The target is an anti-sigma regulatory factor (Ser/Thr protein kinase) from Shewanella, or possibly one domain of that protein. Its binding site is almost entirely helical and mixes aromatic and aliphatic side chains with charged ones.

Target sequence: MNSIQLNLSQKIWSSKLLCAELEQFLQQNSVRTQQRFKVITCILEALSNVLEHTDSHLEQIVVILHCDQEIITIDLLDNSPYTPIDDQVDCPSPFSLSGRGLWIIQNWMDQMRFQASVAGTHLRLSLLR

The binder is a 63-residue minibinder that meets this site mainly through its first two helices.

Starting binder sequence: MTRARERAQRLKDAIDWAAESDPDAEEIVISLIEELIAGIPEDREFARELIRYARRVFAAARQ

The predicted pose of the binder on its target:
């Protein structure tokens, strides 16, 4: 099992460096092109959703990418208050988008789970290899 | 507006890297972009622009 924790900053987020780092890690783990594109796109959409819908700053978000022979796992942790996703909730959440971002993640990942964490909210995404 | 532009640029960055790492994967990447569009018809013009961009980038990478 190989893992990388992404060092996020506004400079990396505004440039090609994040995609380059992700691509390099996924290639080193022999992930095929289709899944590399899916994983990278889903990470970018998940980060965008947190930044757009919470008060979290990039430096407060932790992204961990895990890769073994059977599964690719993405863990996104932020310090926003955990809010269960429910179509009856009035308050917006980082992931209650009726748009491209949440739909992409739900469609391209095999599993998406939200849960509370010690510091806030934990999103786990999984893609079977 | 700024967030929409940033999202578009991030998708283009992902396309750039896919083309550099696997220049023969054009059809795979185009198919994934088309999946993005199918669920959200109001973004159709934006998605067509991404497809045109991807075609240009993959064509250049095969050069």
């Amino acid at each position: 099992m190989n893992s990388i924790q992404l060092n996020l900053s506004q400079k990396i987020w505004s440039s090609k460096l994040l995609c380059a780092e992700l691509e390099q890690f996924l290639q080193q783990n022999s992930v095929r092109t289709q899944q590399r594109f899916k994983v990278i796109t889903c990470i970018l959409e998940a980060l965008s959703n947190v930044l757009e819908h919470t008060d979290s700053h990039l430096e407060q978000i932790v992204v961990i990418l895990h890769c073994d022979q059977e599964i690719i796992t993405i863990d996104l942790l932020d310090n926003s208050p955990y809010t269960p996703i429910d179509d009856q909730v009035d308050c917006p959440s980082p992931f209650s988008l009726s748009g491209r971002g949440l739909w992409i993640i739900q469609n391209w990942m095999d599993q998406m789970r939200f849960q509370a964490s010690v510091a806030g909210t934990h999103l786990r995404l999984s893609l079977l290899r | 507006m700024t967030r929409a532009r940033e999202r578009a640029q991030r998708l283009k960055d992902a396309i750039d890297w896919a083309a550099e790492s696997d220049p023969d994967a054009e059809e795979i990447v185009i198919s994934l972009i088309e999946e993005l569009i199918a669920g959200i018809p109001e973004d159709r013009e934006f998605a067509r622009e991404l497809i045109r961009y991807a075609r240009r980038v993959f064509a250049a990478a095969r050069q």

All structures and effects on binding described here are computed predictions rather than measurements. Each design is compared with the baseline, the best variant up to that point, beginning with the starting sequence. Residues belong to the binder unless identified as the target's.

## Design 1

The substitutions p.Ser21Arg and p.Leu32Met alter both interface helices. Ser21, on helix 1, hydrogen-bonds to target Glu23 and Arg36, while Leu32, on helix 2, sits among target Gln34, Phe37, Lys38 and Trp108. Should the binder carry both, its predicted affinity falls sharply. No reliable binding arrangement emerges, so contacts cannot show which substitution is responsible.

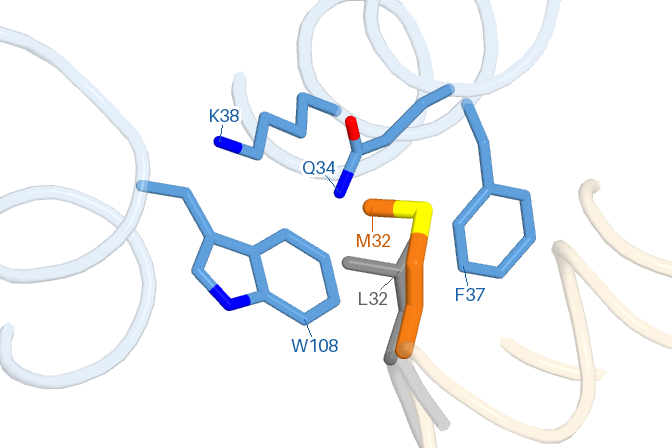
The p.Leu32Met substitution, with the old side chain gray, the new one orange, and target Gln34, Phe37, Lys38 and Trp108 blue. The close-ups each come from a single predicted structure, whose polar contacts are dashed; the text follows the consensus of the predictions, so the two can differ.

## Design 2

Alone, p.Leu32Phe places an aromatic ring where leucine meets target Gln34, Phe37, Lys38 and Trp108. The predicted call is much worse binding. Again the binder cannot be placed with confidence, which suggests that this niche accommodates leucine better than a larger, rigid ring.

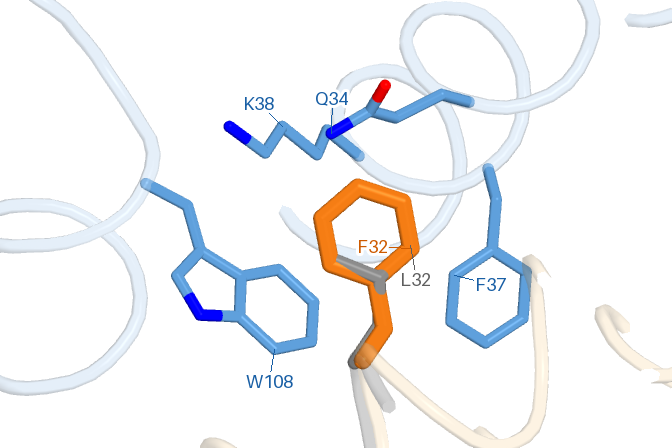
The p.Leu32Phe substitution beside target Gln34, Phe37, Lys38 and Trp108.

## Design 3

Here p.Ser21Gln lengthens the side chain that hydrogen-bonds to target Glu23 and Arg36. The prediction marks it as probably a far worse binder. Glutamine still touches target Glu23 but makes neither bond, so the spacing appears to suit a short hydroxyl side chain.

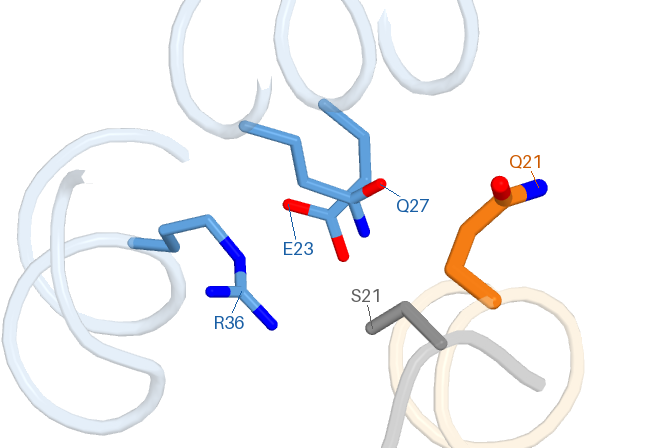
The p.Ser21Gln substitution with target Glu23, Gln27 and Arg36.

## Design 4

In the loop after helix 2, p.Asp43Gln neutralizes the salt-bridge partner of target Arg100. Set against the baseline, it is predicted to underperform. The binder shifts, Gln43 meets target Phe95, and Ser21 loses its bond to target Arg36. The charge pair probably helps hold the binder in register.

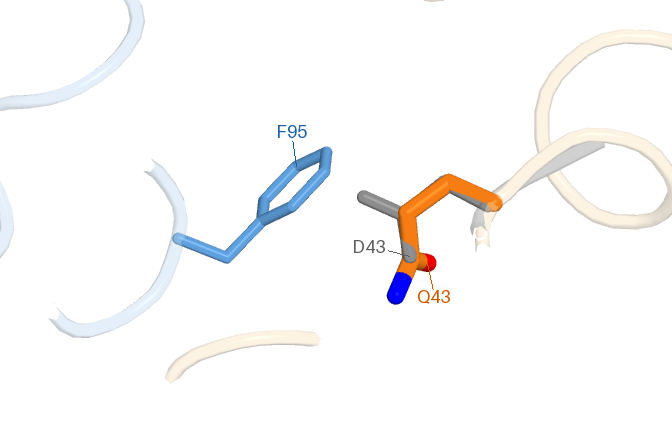
The p.Asp43Gln substitution near target Phe95, with the old binder overlaid on the new pose.

## Design 5

This design combines p.Asp22Tyr and p.Ile28Leu. Loop residue Asp22 hydrogen-bonds to target Thr33, and Ile28 on helix 2 rests against target Gln34. With both substitutions, affinity is expected to drop steeply. Tyr22 bonds to target Glu23 instead, Leu28 touches target Thr33 and Gln34, and the binder moves, separating Arg7 from target Glu45. The bulky tyrosine may drive this movement, though its effect is not isolated.

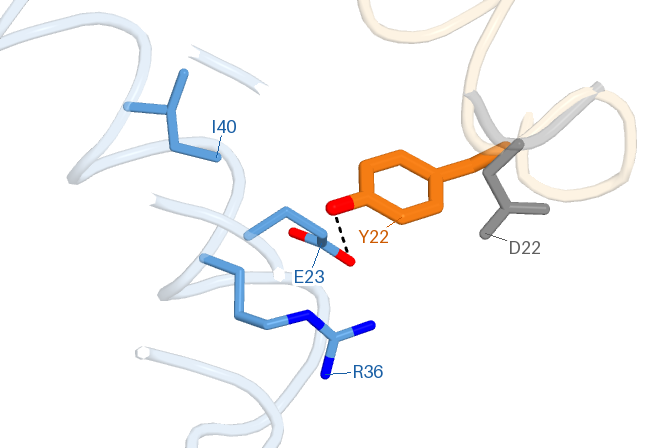
The p.Asp22Tyr substitution with target Glu23, Arg36 and Ile40.

## Design 6

On helix 1, p.Arg3Glu and p.Ile15Leu replace residues that contact target Glu52 and Phe37, respectively. The computed verdict is far worse binding. Leu15 retains its partner, whereas Glu3 brings a negative charge close to target Glu52. Repulsion is a plausible cause, although the altered shape at position 15 may contribute.

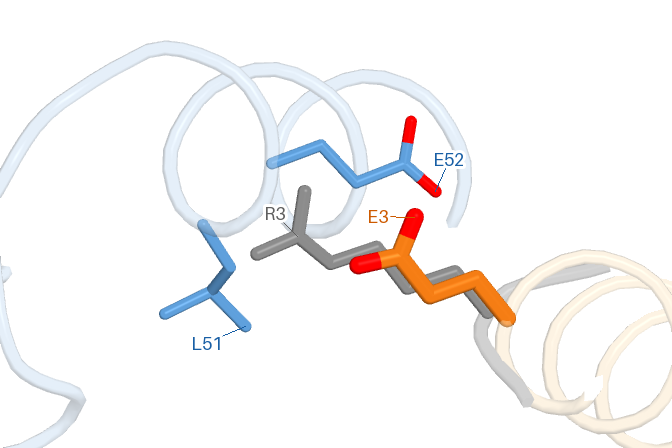
The p.Arg3Glu substitution beside target Leu51 and Glu52.

## Design 7

The pair p.Arg3Val and p.Leu32Asp removes the arginine beside target Glu52 and the leucine against target Phe37 and Trp108. In the prediction, this is probably a much poorer binder. No dependable complex is obtained. Burying a carboxylate among aromatic rings would likely be costly, but the two effects cannot be separated.

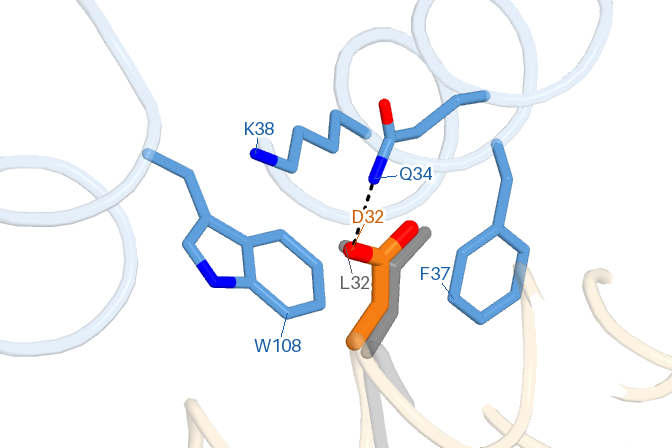
The p.Leu32Asp substitution with target Gln34, Phe37, Lys38 and Trp108.

## Design 8

Here p.Asp13Arg accompanies p.Gly39Ala. Asp13 on helix 1 lies against target Lys16 and Cys19, while Gly39 on helix 2 only grazes target Trp103. The pair ranks far below the baseline in predicted binding. In a shifted pose, Arg13 reaches the backbone of target Trp13 and Ser15, Ala39 brushes target Asn107, and Asp16 loses its salt bridge to target Lys16. A long cation may fit poorly beside that lysine, despite the new hydrogen bonds.

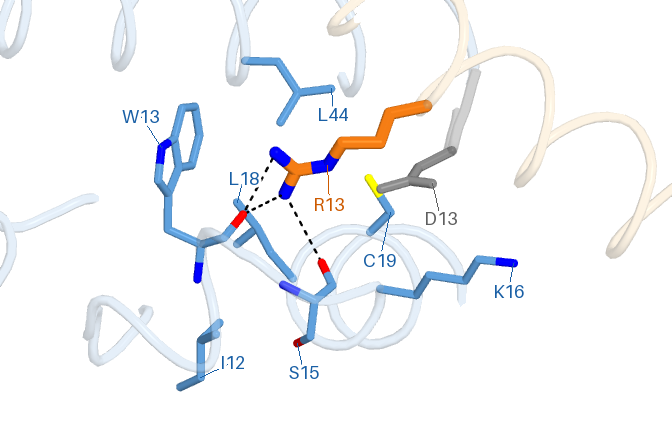
The p.Asp13Arg substitution among target residues including Trp13, Ser15, Lys16, Cys19 and Leu44.

## Design 9

On helix 1, p.Ala18Met enlarges a residue in marginal contact with target Glu23 and Phe37. Should the binder carry it, modelled affinity declines greatly. Methionine presses against target Arg36 and Phe37, and that arginine trades its hydrogen bond with Ser21 for a salt bridge with Asp22. The added bulk seems to disturb the neighbouring polar network.

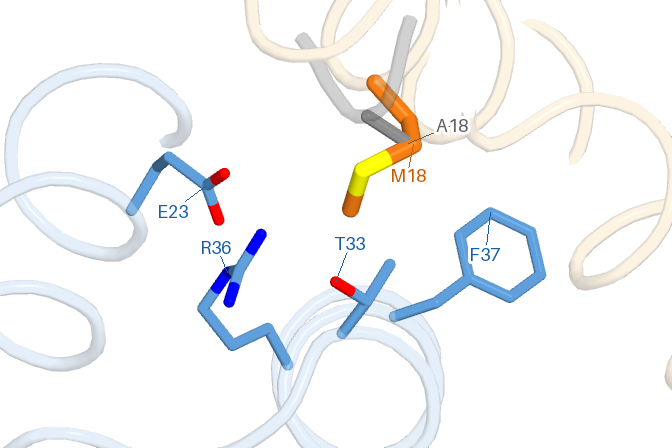
The p.Ala18Met substitution with target Glu23, Thr33, Arg36 and Phe37.

## Design 10

Two acids are replaced in p.Asp13Ala and p.Glu35Met. Asp13 contacts target Lys16 and Cys19, and Glu35 on helix 2 hydrogen-bonds to target Trp108. The call is much weaker predicted binding. Both new residues make only glancing contacts, so lost packing and the missing hydrogen bond may each contribute.

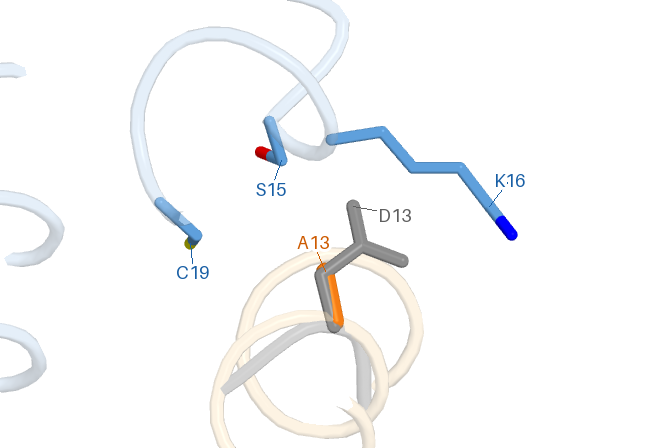
The p.Asp13Ala substitution near target Ser15, Lys16 and Cys19.

## Design 11

On helix 2, p.Leu36Ile moves the branch point of a side chain lying against target Ile104 and Trp108. The prediction marks this as probably a better binder, and it becomes the baseline. Ile36 retains target Ile104, while Glu6, Arg7 and Ile40 gain contacts with target Trp13, Ser48 and Trp103, respectively. Although some other contacts lapse, the new shape may let the helices settle more favorably.

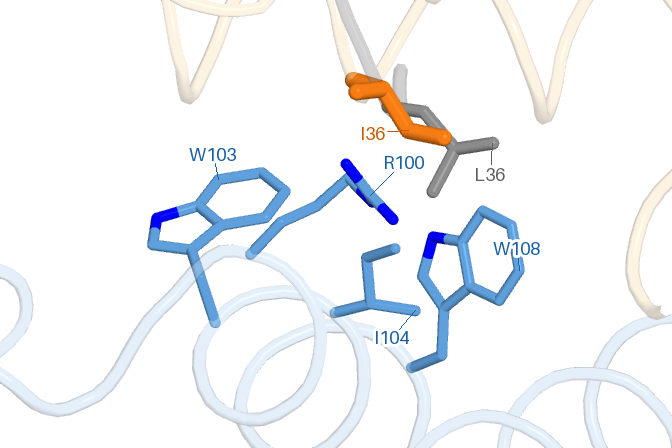
The p.Leu36Ile substitution with target Arg100, Trp103, Ile104 and Trp108.

## Design 12

This design introduces p.Asp16Phe and p.Ile33Phe. Asp16 on helix 1 forms a salt bridge with target Lys16, whereas Ile33 on helix 2 has no consistent partner on the target. The pair is predicted to outperform the baseline, and both are carried forward. Phe33 meets target Phe37, while Phe16 makes no lasting contact here. Aromatic packing at position 33 is the more evident explanation, but neither substitution is tested alone.

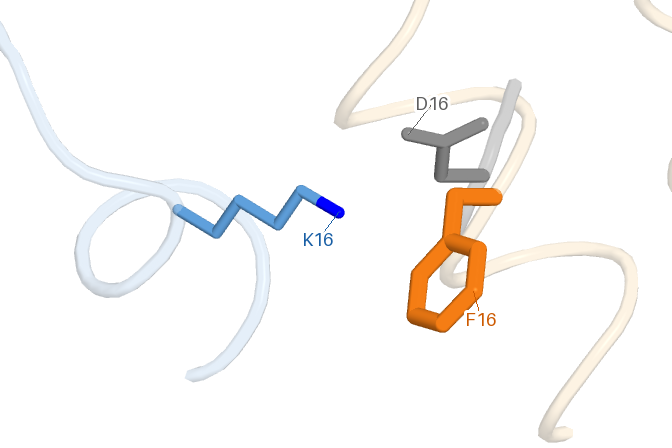
The p.Asp16Phe substitution beside target Lys16.

## Design 13

The next pair is p.Arg7Val and p.Phe46Gln. Arg7 on helix 1 forms salt bridges with target Glu45 and Glu52 but lies near target Arg100, which Phe46 on helix 3 touches. Should the binder carry both, predicted affinity holds about steady, and the baseline is retained. Val7 scarcely reaches the target, while Gln46 hydrogen-bonds to target Arg100. That bond and reduced repulsion may offset the lost salt bridges.

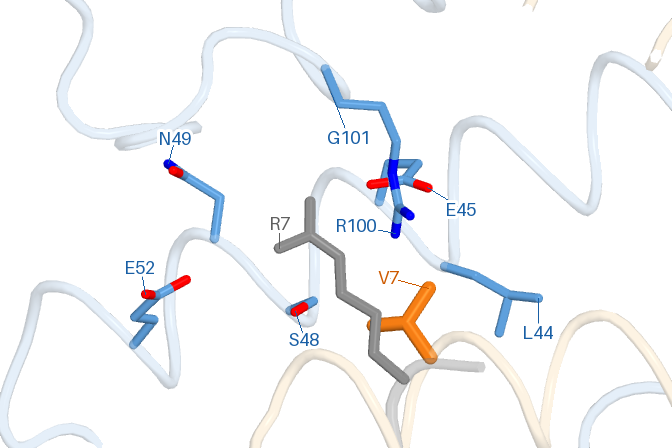
The p.Arg7Val substitution among target residues including Glu45, Ser48, Glu52 and Arg100.

## Design 14

With p.Phe33Tyr, the ring facing target Phe37 acquires a hydroxyl. The predicted call is no appreciable difference, so Phe33 stays. Tyrosine keeps the same partner, suggesting that the ring matters and the hydroxyl adds little.

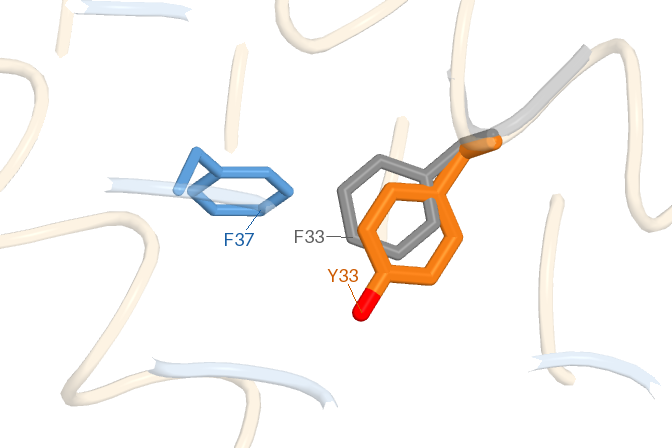
The p.Phe33Tyr substitution beside target Phe37.

## Design 15

On helix 1, p.Arg10Lys replaces an arginine that bonds to the backbone of target Trp13 and touches target Trp13, Ser14 and Leu44. As modelled, this is probably a neutral change, and it is not adopted. Lysine preserves everything except the contact with target Ser14, so either long cation appears adequate.

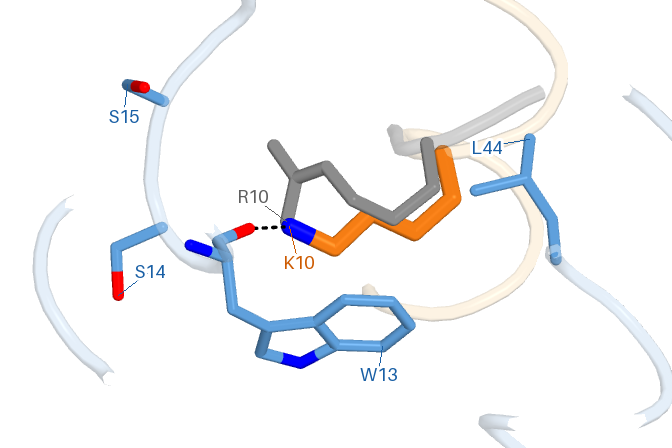
The p.Arg10Lys substitution with target Trp13, Ser14, Ser15 and Leu44.

## Design 16

Here p.Ile36Leu is paired with p.Ile40Asp. In the current baseline, Ile36 contacts target Trp103, Ile104 and Trp108, and loop residue Ile40 lies against target Arg100 and Trp103. The design is predicted to trail the baseline by a wide margin. Leu36 keeps those partners, but Asp40 disengages from the target. Lost nonpolar packing in the loop probably adds to any cost of restoring leucine.

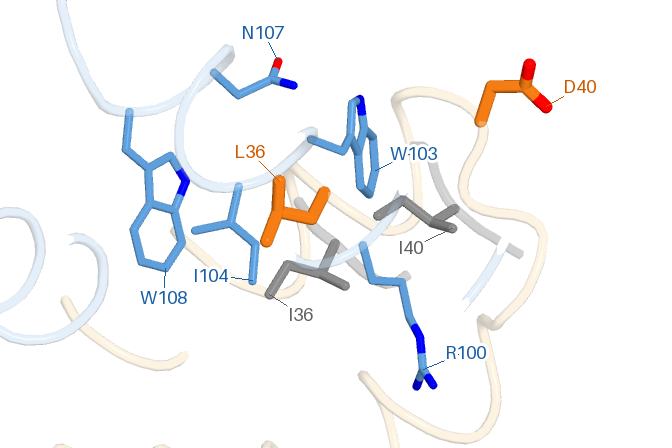
The p.Ile36Leu and p.Ile40Asp substitutions with target Arg100, Trp103, Ile104, Asn107 and Trp108.

## Design 17

The same p.Ile36Leu, beside target Trp103, Ile104 and Trp108, now accompanies p.Leu11Tyr, at a helix 1 position touching target Thr41. With both in place, expected affinity is about unchanged, and neither is kept. Tyr11 adds packing against target Glu45 and Ile104 and a hydrogen bond to the glutamate. Leu36 meets target Arg100 and Trp103, and Glu35 loses its bond to target Trp108. These gains and losses may cancel.

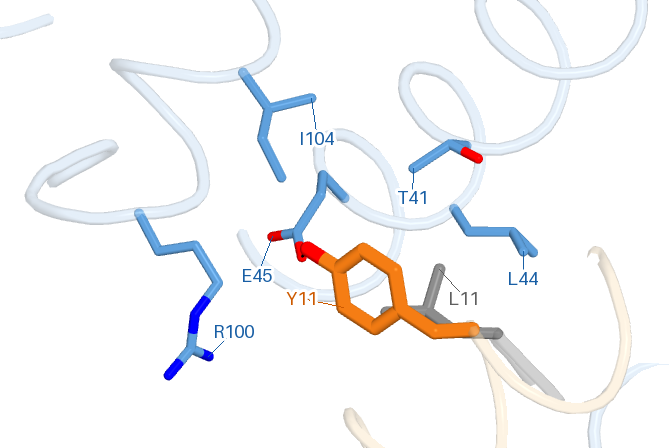
The p.Leu11Tyr substitution among target residues including Thr41, Glu45 and Ile104.

## Design 18

Alone, p.Glu35Ala removes the carboxylate that hydrogen-bonds to target Trp108. The computed verdict is worse binding. Alanine only skims target Trp103, and several contacts elsewhere lapse. The bond to the indole of target Trp108 probably helps position helix 2.

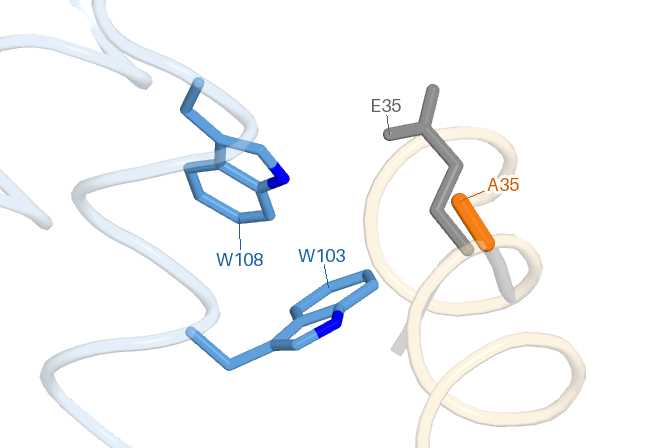
The p.Glu35Ala substitution near target Trp103 and Trp108.

## Design 19

On helix 1, p.Asp13Asn and p.Trp17Val lie a turn apart. Asp13 touches target Lys16 and Cys19, while Trp17 bonds to the backbone of that lysine and covers target Cys19 and Ala20. The prediction marks the pair as probably a better binder, and both are kept. Asn13 stays against target Lys16, and Val17 contacts target Cys19, Ala20 and Glu23. A compact residue may suit this helical surface, but the substitutions are not separated, and with several interactions lost the contacts do not fully explain the gain.

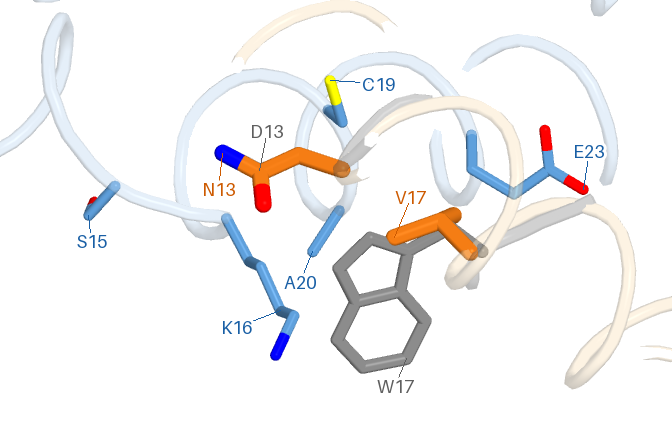
The p.Trp17Val and p.Asp13Asn substitutions with target Ser15, Lys16, Cys19, Ala20 and Glu23.

## The resulting interface

Design 19 ranks highest, with predicted binding far better than that of the starting sequence. It carries p.Asp13Asn, p.Asp16Phe, p.Trp17Val, p.Ile33Phe and p.Leu36Ile, and in this complex Phe16 rests against target Lys16.

Final binder sequence: MTRARERAQRLKNAIFVAAESDPDAEEIVISLFEEIIAGIPEDREFARELIRYARRVFAAARQ

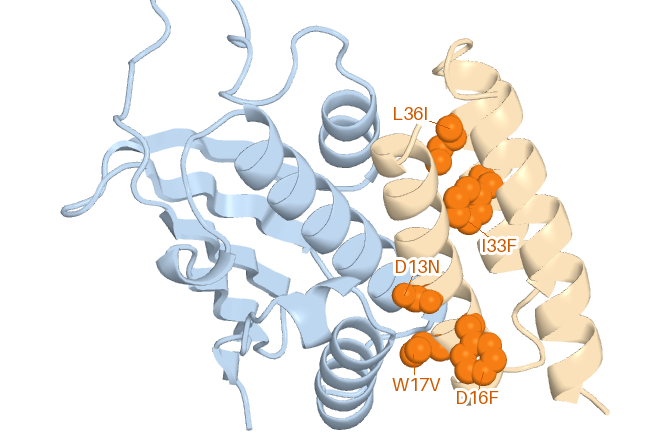
The whole final complex, with the target pale blue, the binder pale orange, and side chains that differ from the start as orange spheres.

The predictions favor a nonpolar centre against target Phe37, Trp103, Ile104 and Trp108, built from Leu32, Ile36, Ile40 and a phenylalanine or tyrosine at position 33, with Ile15 and Val29 alongside. Around it they favor specific polar partners: Ser21 for target Glu23, Glu35 for target Trp108, Asp43 for target Arg100 and, less certainly, Asp22 for target Thr33. Along helix 1, they support a small residue at position 18 and either arginine or lysine at 10. Arg3, Asn13, Phe16 and Val17 are favored only on the evidence of paired substitutions, which also suggest some latitude at positions 7 and 11.

The predictions disfavor added bulk at positions 18, 21 and 32 and removal of the acids at 35 and 43. More tentatively, because each came with a second substitution, they argue against an acid at position 3, 32 or 40, tyrosine at 22, and arginine or alanine at 13.